Paired changes in a nanobody against a putative copper-binding protein

The target is a putative copper-binding protein from Actinomadura, possibly a single domain of it: MAGAVLLAAGALLPVRTVDAAHASVSPSPHSTSPSHQSGSPSAQAKTVTATLTDNSMQLSTTTFMAGEYSFAVKNTGKSSHALAVSGPGISGTKQTKTLSPGSTADLKVTLKSGTYKLWSPTDNDQAQGLKKEITVSG

The starting binder is a nanobody, numbered sequentially rather than by an antibody scheme: EVQLVESGGGVVQPGGSLRLSCVASRIIVSDYDMAWYRQTPGNQRDWLATIDTDGDLYYADSVKGRFTVSRDNAKNTVYLQMNSLRPEDTALYYCRDLSSDYWGQGTLVTVSS

The two are predicted to dock like this:
Amino acid sequence: MAGAVLLAAGALLPVRTVDAAHASVSPSPHSTSPSHQSGSPSAQAKTVTATLTDNSMQLSTTTFMAGEYSFAVKNTGKSSHALAVSGPGISGTKQTKTLSPGSTADLKVTLKSGTYKLWSPTDNDQAQGLKKEITVSG
Amino acid sequence: EVQLVESGGGVVQPGGSLRLSCVASRIIVSDYDMAWYRQTPGNQRDWLATIDTDGDLYYADSVKGRFTVSRDNAKNTVYLQMNSLRPEDTALYYCRDLSSDYWGQGTLVTVSS
């Protein structure tokens, strides 16, 4: 193996730095500078997708550990739906507003270990199957 | 694993009646909210009726007064009594335990003159 070859290909070092001045660069490996937002929306909260159809609630994960969550709720049904959550550490119920077909909302909750009920409180949605029970460990 | 077997479908004339059955294994039907749905080709499943663990009954507007959901705990079976059937009731009918995402094969109801 020609180290020279590697030198040509593998010695990707500073020699051309001034070169190319790549100094202003670093920023870009994963971002053009400004791409960084002040509040990474999910930096501390895990995102779970909750898809509401007219007969089901589909969650992107069934495994929950205690922590902060953001439920990204999308109504893909033909009727209005909403997401409500109750369980340990939630006083009463925390919920989105009613979502018309195609609408989305975020619901941020802190989950402690224990059992939570998730449902759509609109009309007879629970009777139609828009409910889940989750267990949070941790 | 939960298994629900729907039966009782068939061909019937408009205005007729059918009783559908849903026999459950590995669950006791009185311990769960149990529901009936139907599906026509190219469409999502539509909810029809639910009997909850307290025995309360819920119906879609499209079937109120014509369909009745009930259960027989001794037979571990949920029923859908369908009266005054119309051509638009032609569909594949499913029962479901609402704690589960399981869908069985369904039973076909055809209403035609």
């Amino acid at each position: 193996m020609a180290g020279a070859v590697l030198l040509a290909a593998g010695a990707l070092l500073p020699v051309r730095t001034v070169d190319a001045a790549h100094a202003s660069v670093s920023p870009s490996p994963h971002s053009t500078s400004p791409s960084h937002q002040s509040g990474s929306p999910s930096a501390q909260a895990k995102t779970v997708t909750a898809t509401l159809t007219d007969n089901s609630m589909q969650l992107s994960t069934t495994t929950f550990m205690a922590g902060e969550y953001s439920f990204a709720v999308k109504n893909t049904g033909k009727s209005s739906h909403a997401l409500a959550v109750s369980g340990p550490g939630i006083s009463g119920t925390k919920q989105t507003k009613t979502l018309s077909p195609g609408s989305t909302a975020d619901l941020k909750v802190t989950l402690k270990s224990g059992t939570y009920k998730l449902w759509s409180p609109t009309d007879n949605d629970q009777a139609q199957g828009l409910k889940k029970e989750i267990t949070v460990s941790g | 694993e939960v298994q629900l077997v729907e039966s009782g479908g068939g061909v019937v004339q408009p205005g007729g009646s059918l009783r559908l059955s849903c026999v459950a294994s590995r669950i006791i039907v009185s311990d769960y909210d149990m529901a009936w749905y139907r599906q026509t080709p190219g469409n999502q499943r539509d909810w029809l009726a639910t009997i909850d663990t307290d025995g309360d009954l819920y119906y879609a507007d499209s079937v109120k007064g014509r369909f009745t959901v009930s259960r027989d705990n001794a037979k571990n079976t949920v029923y859908l009594q369908m009266n005054s059937l119309r051509p638009e009731d032609t569909a594949l009918y499913y029962c479901r335990d609402l704690s589960s995402d399981y869908w069985g094969q369904g039973t076909l109801v055809t209403v035609s003159s």

All structures and outcomes described here are computed from predicted models of the interface, and none is measured.

The first mutant is T50L+L98W. Binder T50, in CDR2, rests against target A127 and hydrogen-bonds to its backbone, while L98, in CDR3, lies against target A127, G129 and K131. Predicted target engagement is greatly reduced relative to the starting design, which remains the incumbent, the best design so far. The mutant has no reliable binding pose from which to read new contacts. Leucine lacks the hydroxyl of threonine, and tryptophan may be too bulky to sit so near the target backbone, so either change could be responsible.

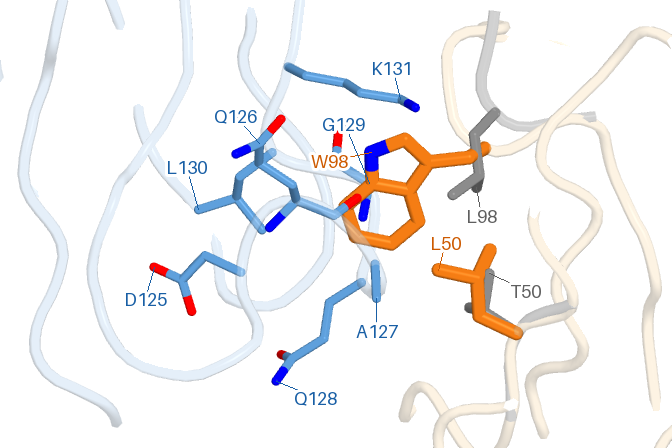
T50L+L98W is overlaid on the incumbent's pose near target A127, G129 and K131, with old side chains in gray, new ones in orange and target residues in blue. Only one of the repeated predictions is pictured each time, with dashes for its possible hydrogen bonds; only those that persist from model to model count as bonds in the text.

Y58F+R96K alters a CDR2 tyrosine that touches target A127 and a CDR3 arginine that hydrogen-bonds to the backbone of target N55. The predicted effect on affinity is strongly detrimental, and the complex cannot be modelled with confidence. Both changes are conservative, but lysine is shorter than arginine and may fail to reach the target backbone. A role for the tyrosine hydroxyl cannot be excluded.

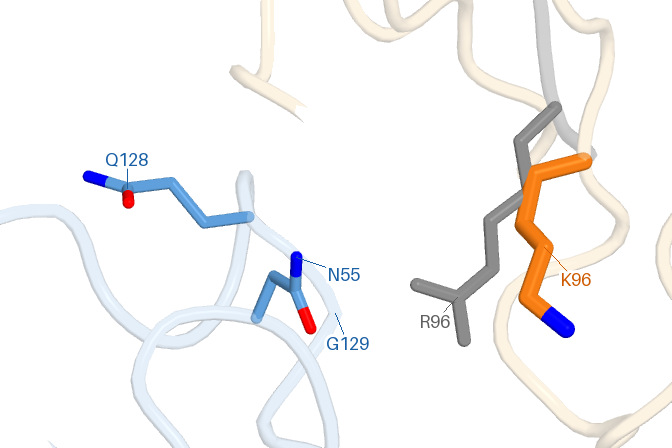
R96K is shown with target N55, Q128 and G129.

D33E+L98N changes the CDR1 aspartate that forms a salt bridge with target K131, along with the leucine lying against that same lysine and target A127 and G129. Introduced into the binder, the pair gives a predicted affinity that is severely compromised. No dependable pose emerges. Glutamate keeps the charge but may carry it too far out, and asparagine puts a polar amide where a nonpolar side chain appears to fit.

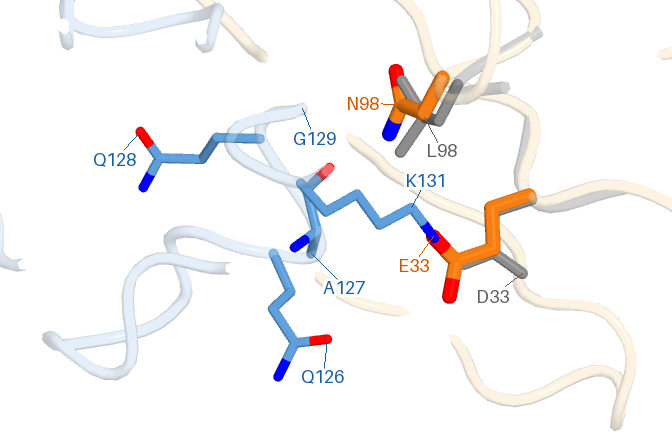
D33E+L98N is overlaid on the incumbent's pose beside target A127, G129 and K131.

In Y58R+D101S, the original tyrosine contacts target A127, and the CDR3 aspartate forms a salt bridge with target K132. If the binder undergoes these changes, its complex is expected to form far less readily. The mutant's placement is uncertain. Adding a positive charge while removing a negative one may suit a site bearing K131 and K132 poorly, although the two effects cannot be separated.

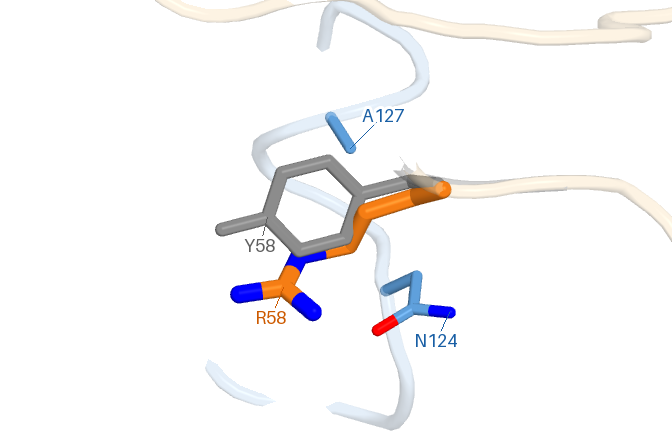
Y58R is overlaid on the incumbent's pose next to target N124 and A127.

L98G+D101N falls entirely within CDR3, at the leucine covering target A127, G129 and K131 and the aspartate paired with target K132. Modelled engagement drops far below that of the incumbent, with no trustworthy pose. Glycine removes the packing side chain and probably loosens the loop, while neutral asparagine cannot form a salt bridge.

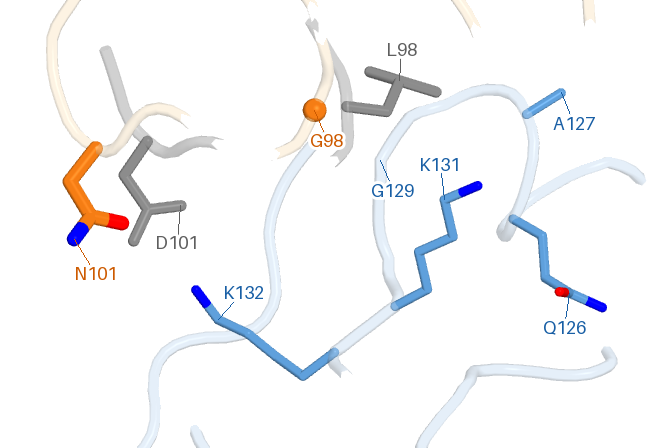
L98G+D101N is overlaid on the incumbent's pose with target A127, G129, K131 and K132.

D33N+Y58H replaces the binder's salt-bridge partner for target K131 and the ring that leans on target A127. The effect on computed affinity is heavily detrimental, and the new contacts are unresolved. Asparagine keeps the shape of aspartate without its charge, whereas the earlier glutamate keeps the charge but adds length. Position 33 may therefore need both properties, though each mutant carries a second change that could explain its result.

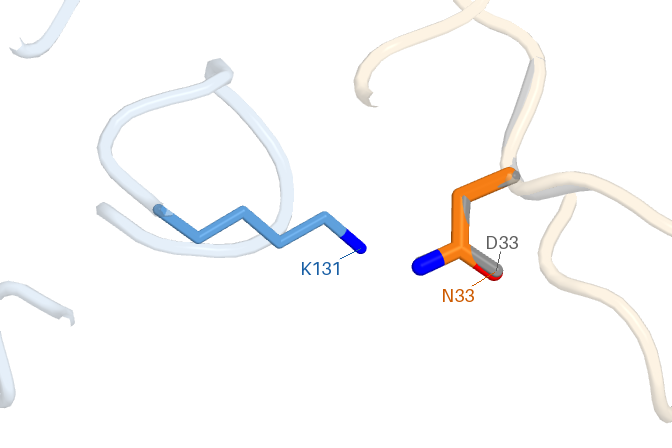
D33N is overlaid on the incumbent's pose beside target K131.

D33E+R96F involves the aspartate paired with target K131 and the arginine bonded to the backbone of target N55. Together these changes leave the predicted affinity badly compromised, and the binder finds no convincing position on the target. The phenylalanine side chain cannot donate a hydrogen bond, and the longer acid may again be misplaced. Considered alongside the lysine mutant, this is consistent with a need for the reach and hydrogen-bonding geometry of arginine at position 96.

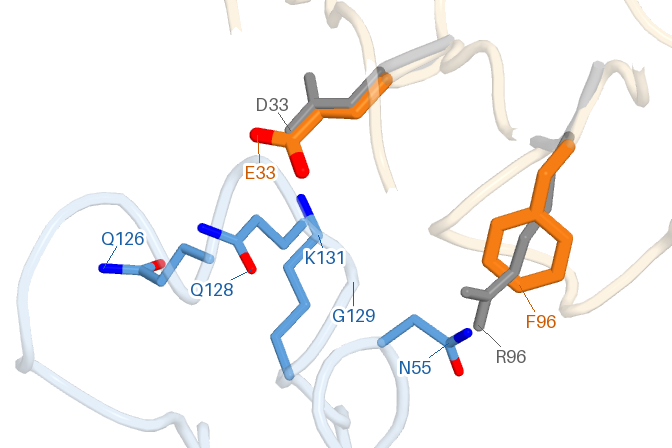
D33E+R96F is overlaid on the incumbent's pose near target N55, Q128 and K131.

L98I+D101Y returns to the leucine over target A127, G129 and K131 and the aspartate that pairs with target K132. With these changes, the complex is expected to form about as readily as before, and the starting design stays the incumbent. Binder I98 touches target A127 and G129 but no longer K131. Binder Y101 gives up the salt bridge, lies against target Q58 and K132, and hydrogen-bonds to the backbone of target L59. The backbone of binder S99 also gains a hydrogen bond to target K132. The new contacts plausibly offset the lost ones, and isoleucine appears to be an acceptable substitute at position 98.

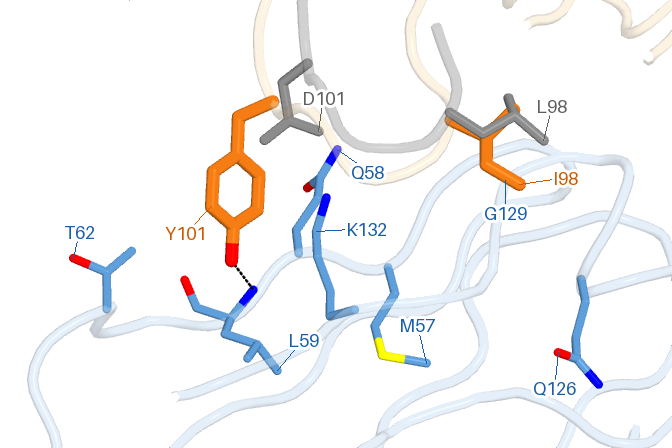
L98I+D101Y is shown with target Q58, L59, G129 and K132.

Y58R+D101E exchanges the tyrosine beside target A127 and lengthens the acid that meets target K132. Predicted engagement is sharply reduced relative to the incumbent, and the modelled pose is unreliable. Because the negative charge survives here, its loss cannot account for both mutants containing Y58R. The shared arginine is a reasonable suspect, but serine and glutamate could each be unsuitable at position 101.

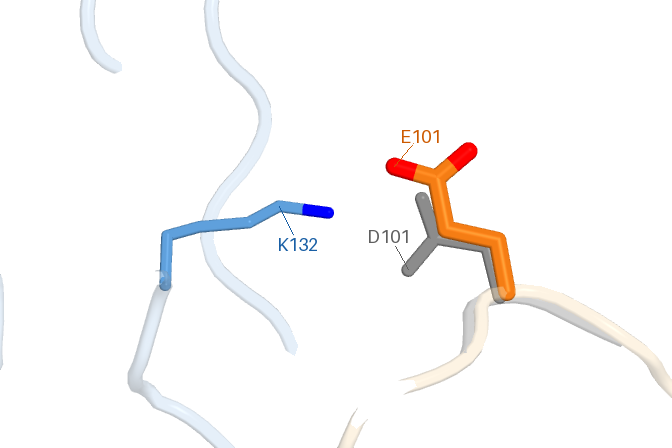
D101E is overlaid on the incumbent's pose beside target K132.

Y58K+L98I changes binder residues that both touch target A127, with the leucine also reaching target G129 and K131. The predicted effect on affinity is beneficial, and this mutant becomes the incumbent. Binder K58 keeps the contact with target A127, presumably through its hydrocarbon stem, while I98 rests on target G129 alone. Elsewhere, framework residue W47 gains a contact with target N124, and binder D101 loses its salt bridge to target K132. The contacts do not clearly explain the gain, though the binder may seat a little better on the target. L98I brings no net benefit when paired with D101Y, so K58 may contribute, but neither change is tested alone.

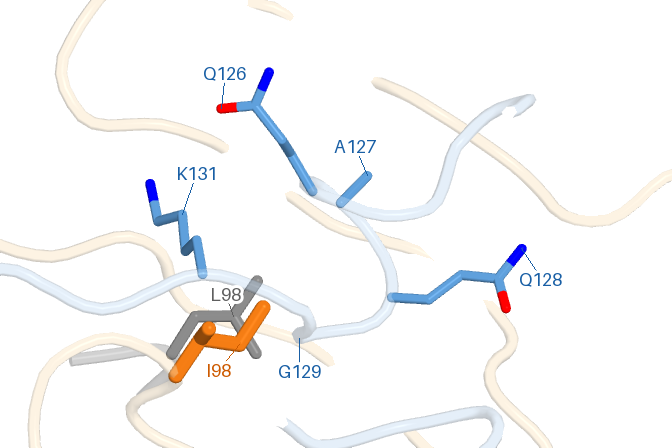
L98I is shown with target A127, G129 and K131.

A35Y+S99V is made on the incumbent carrying Y58K+L98I. Binder A35, in CDR1, only grazes target A127, and S99, in CDR3, has no consistent contact with the target. In this background, the pair gives a computed affinity that is greatly compromised, without a credible pose. A tyrosine ring may not fit in the space occupied by an alanine methyl group, and the branched valine could distort CDR3. A residue that contributes little contact is thus not necessarily free to change.

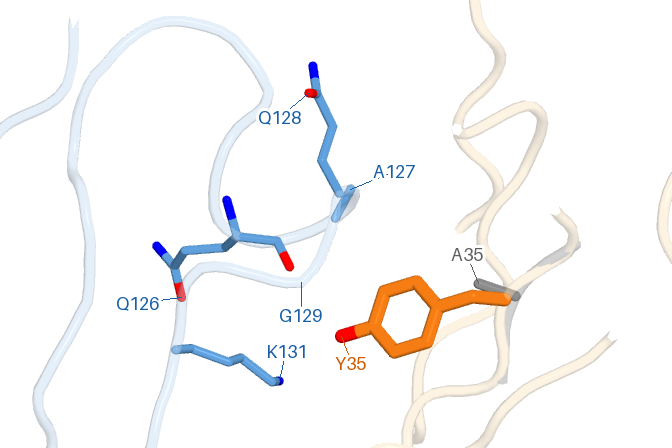
A35Y is overlaid on the incumbent's pose near target Q126, A127 and Q128.

K58Y+S99N restores tyrosine in place of the lysine touching target A127 and replaces a serine that has no stable partner on the target. If the incumbent undergoes these changes, its complex is predicted to form less readily, so neither is kept. The binder shifts on the target, with Y58 still against target A127, N99 just brushing target K131, and D101 regaining its salt bridge to target K132. Recovering that bridge is evidently not enough to match the incumbent. Lysine at position 58 may support a better seating, although the asparagine could also play a part.

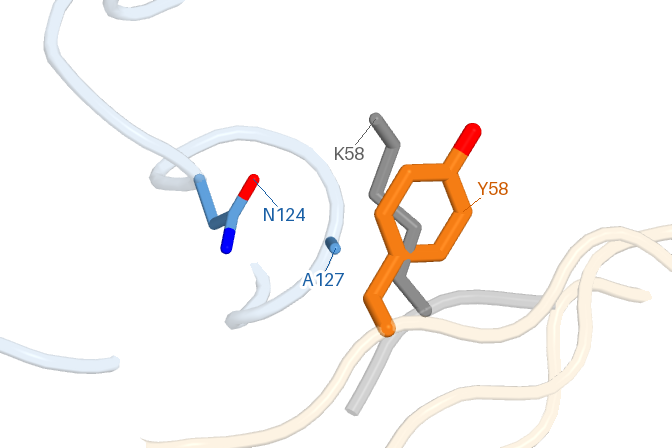
K58Y is shown with target N124 and A127.

S99N+S100N changes adjacent CDR3 serines, neither of which holds a lasting contact with the target. Predicted engagement is improved relative to the incumbent, and both changes are carried forward alongside Y58K+L98I. Binder N99 makes only marginal contact with target K131, and N100 has no regular partner, so direct contacts do not explain the result. An effect on loop conformation is one possibility. S99N also appears in the preceding mutant, which suggests that the difference between the two comes from position 58, position 100 or both.

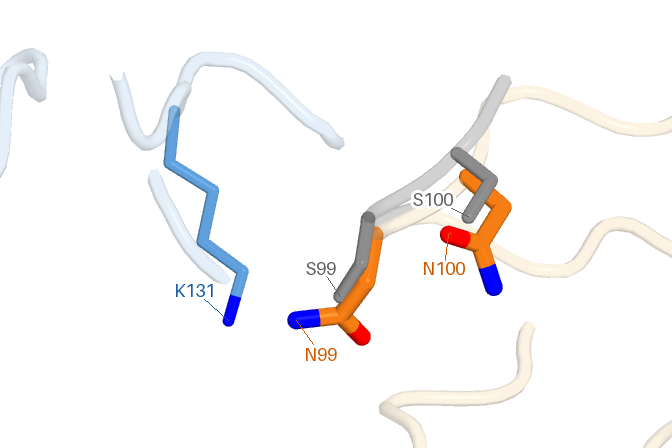
S99N+S100N is shown beside target K131.

K58Y+I98F acts on the new incumbent, in which K58 touches target A127 and I98 now lies against both G129 and K131 of the target. The expected effect on affinity is highly detrimental, and no well-defined complex results. As with the earlier tryptophan, an aromatic ring may be too large for position 98. The return to tyrosine at position 58, already part of one unfavorable pair, may add to the loss.

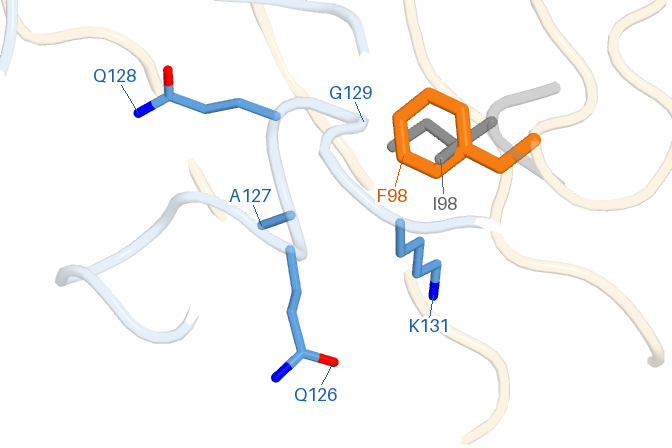
I98F is shown with target A127, G129 and K131.

T50Y+I98P replaces the threonine that contacts and hydrogen-bonds to target A127 and the isoleucine resting on target G129 and K131. Once these are introduced, modelled affinity is severely compromised, and the incumbent is retained. The pose is too uncertain to assign contacts. Tyrosine has a hydroxyl but probably holds it too far out to reproduce the threonine bond, while proline restricts the backbone and may reshape CDR3.

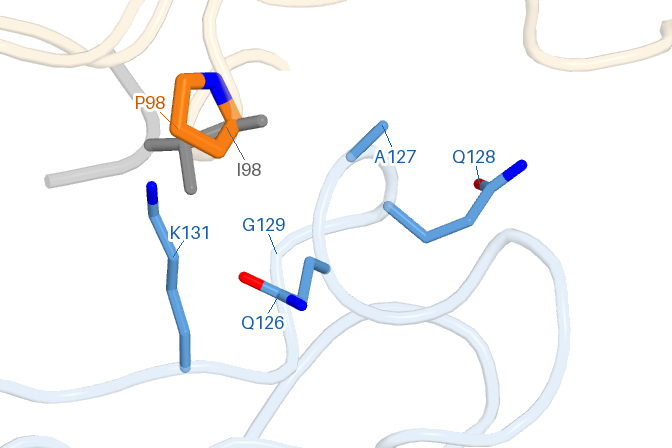
I98P is shown with target A127, G129 and K131.

The best design overall carries Y58K+L98I+S99N+S100N. It is predicted to engage the target far better than the starting nanobody, and its interface is modelled with moderate confidence. Its sequence is: EVQLVESGGGVVQPGGSLRLSCVASRIIVSDYDMAWYRQTPGNQRDWLATIDTDGDLKYADSVKGRFTVSRDNAKNTVYLQMNSLRPEDTALYYCRDINNDYWGQGTLVTVSS

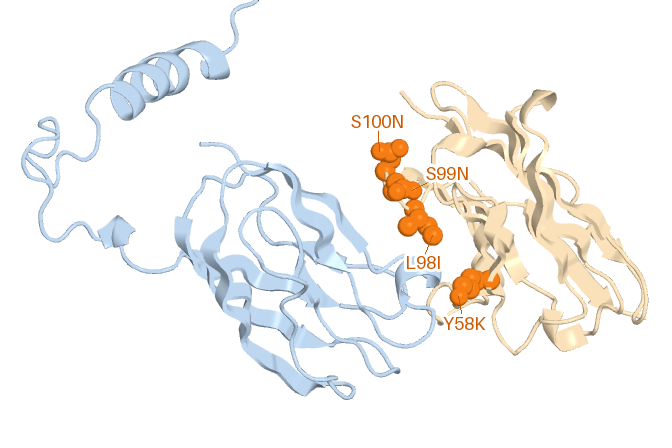
The whole final complex is shown with the target in pale blue, the binder in pale orange and the side chains of Y58K+L98I+S99N+S100N as orange spheres.

The predictions favor a binder that fits closely around the target's helical A127 and Q128 and the adjoining G129, and that offers hydrogen bonds to the target backbone there and in the loop at N55. The nanobody framework supplies much of this. Binder Y37 lies against target N55 and bonds to the backbone of target Q128, while binder W47 covers target N124, A127 and Q128 and bonds to the A127 backbone. Binder Q44 hydrogen-bonds to target D54, and the backbone of binder R45 to target N55. These framework positions are never varied, so their importance is inferred from contacts alone.

In the binder's CDRs, the predictions favor a short acid at position 33 to pair with target K131, a small hydroxyl-bearing residue at 50 for the backbone of target A127, and arginine at 96 for the backbone of target N55. Position 98 appears to need a medium-sized aliphatic side chain, leucine or isoleucine, over target G129. Lysine at 58 and asparagines at 99 and 100 belong to the most favorable combination, for reasons the contacts leave open, and the salt bridge from binder D101 to target K132 appears dispensable. The changes to avoid, all judged in pairs, are bulky residues at 35 and 50, aromatic residues, asparagine, glycine or proline at 98, arginine at 58, and even conservative replacements of D33 or R96.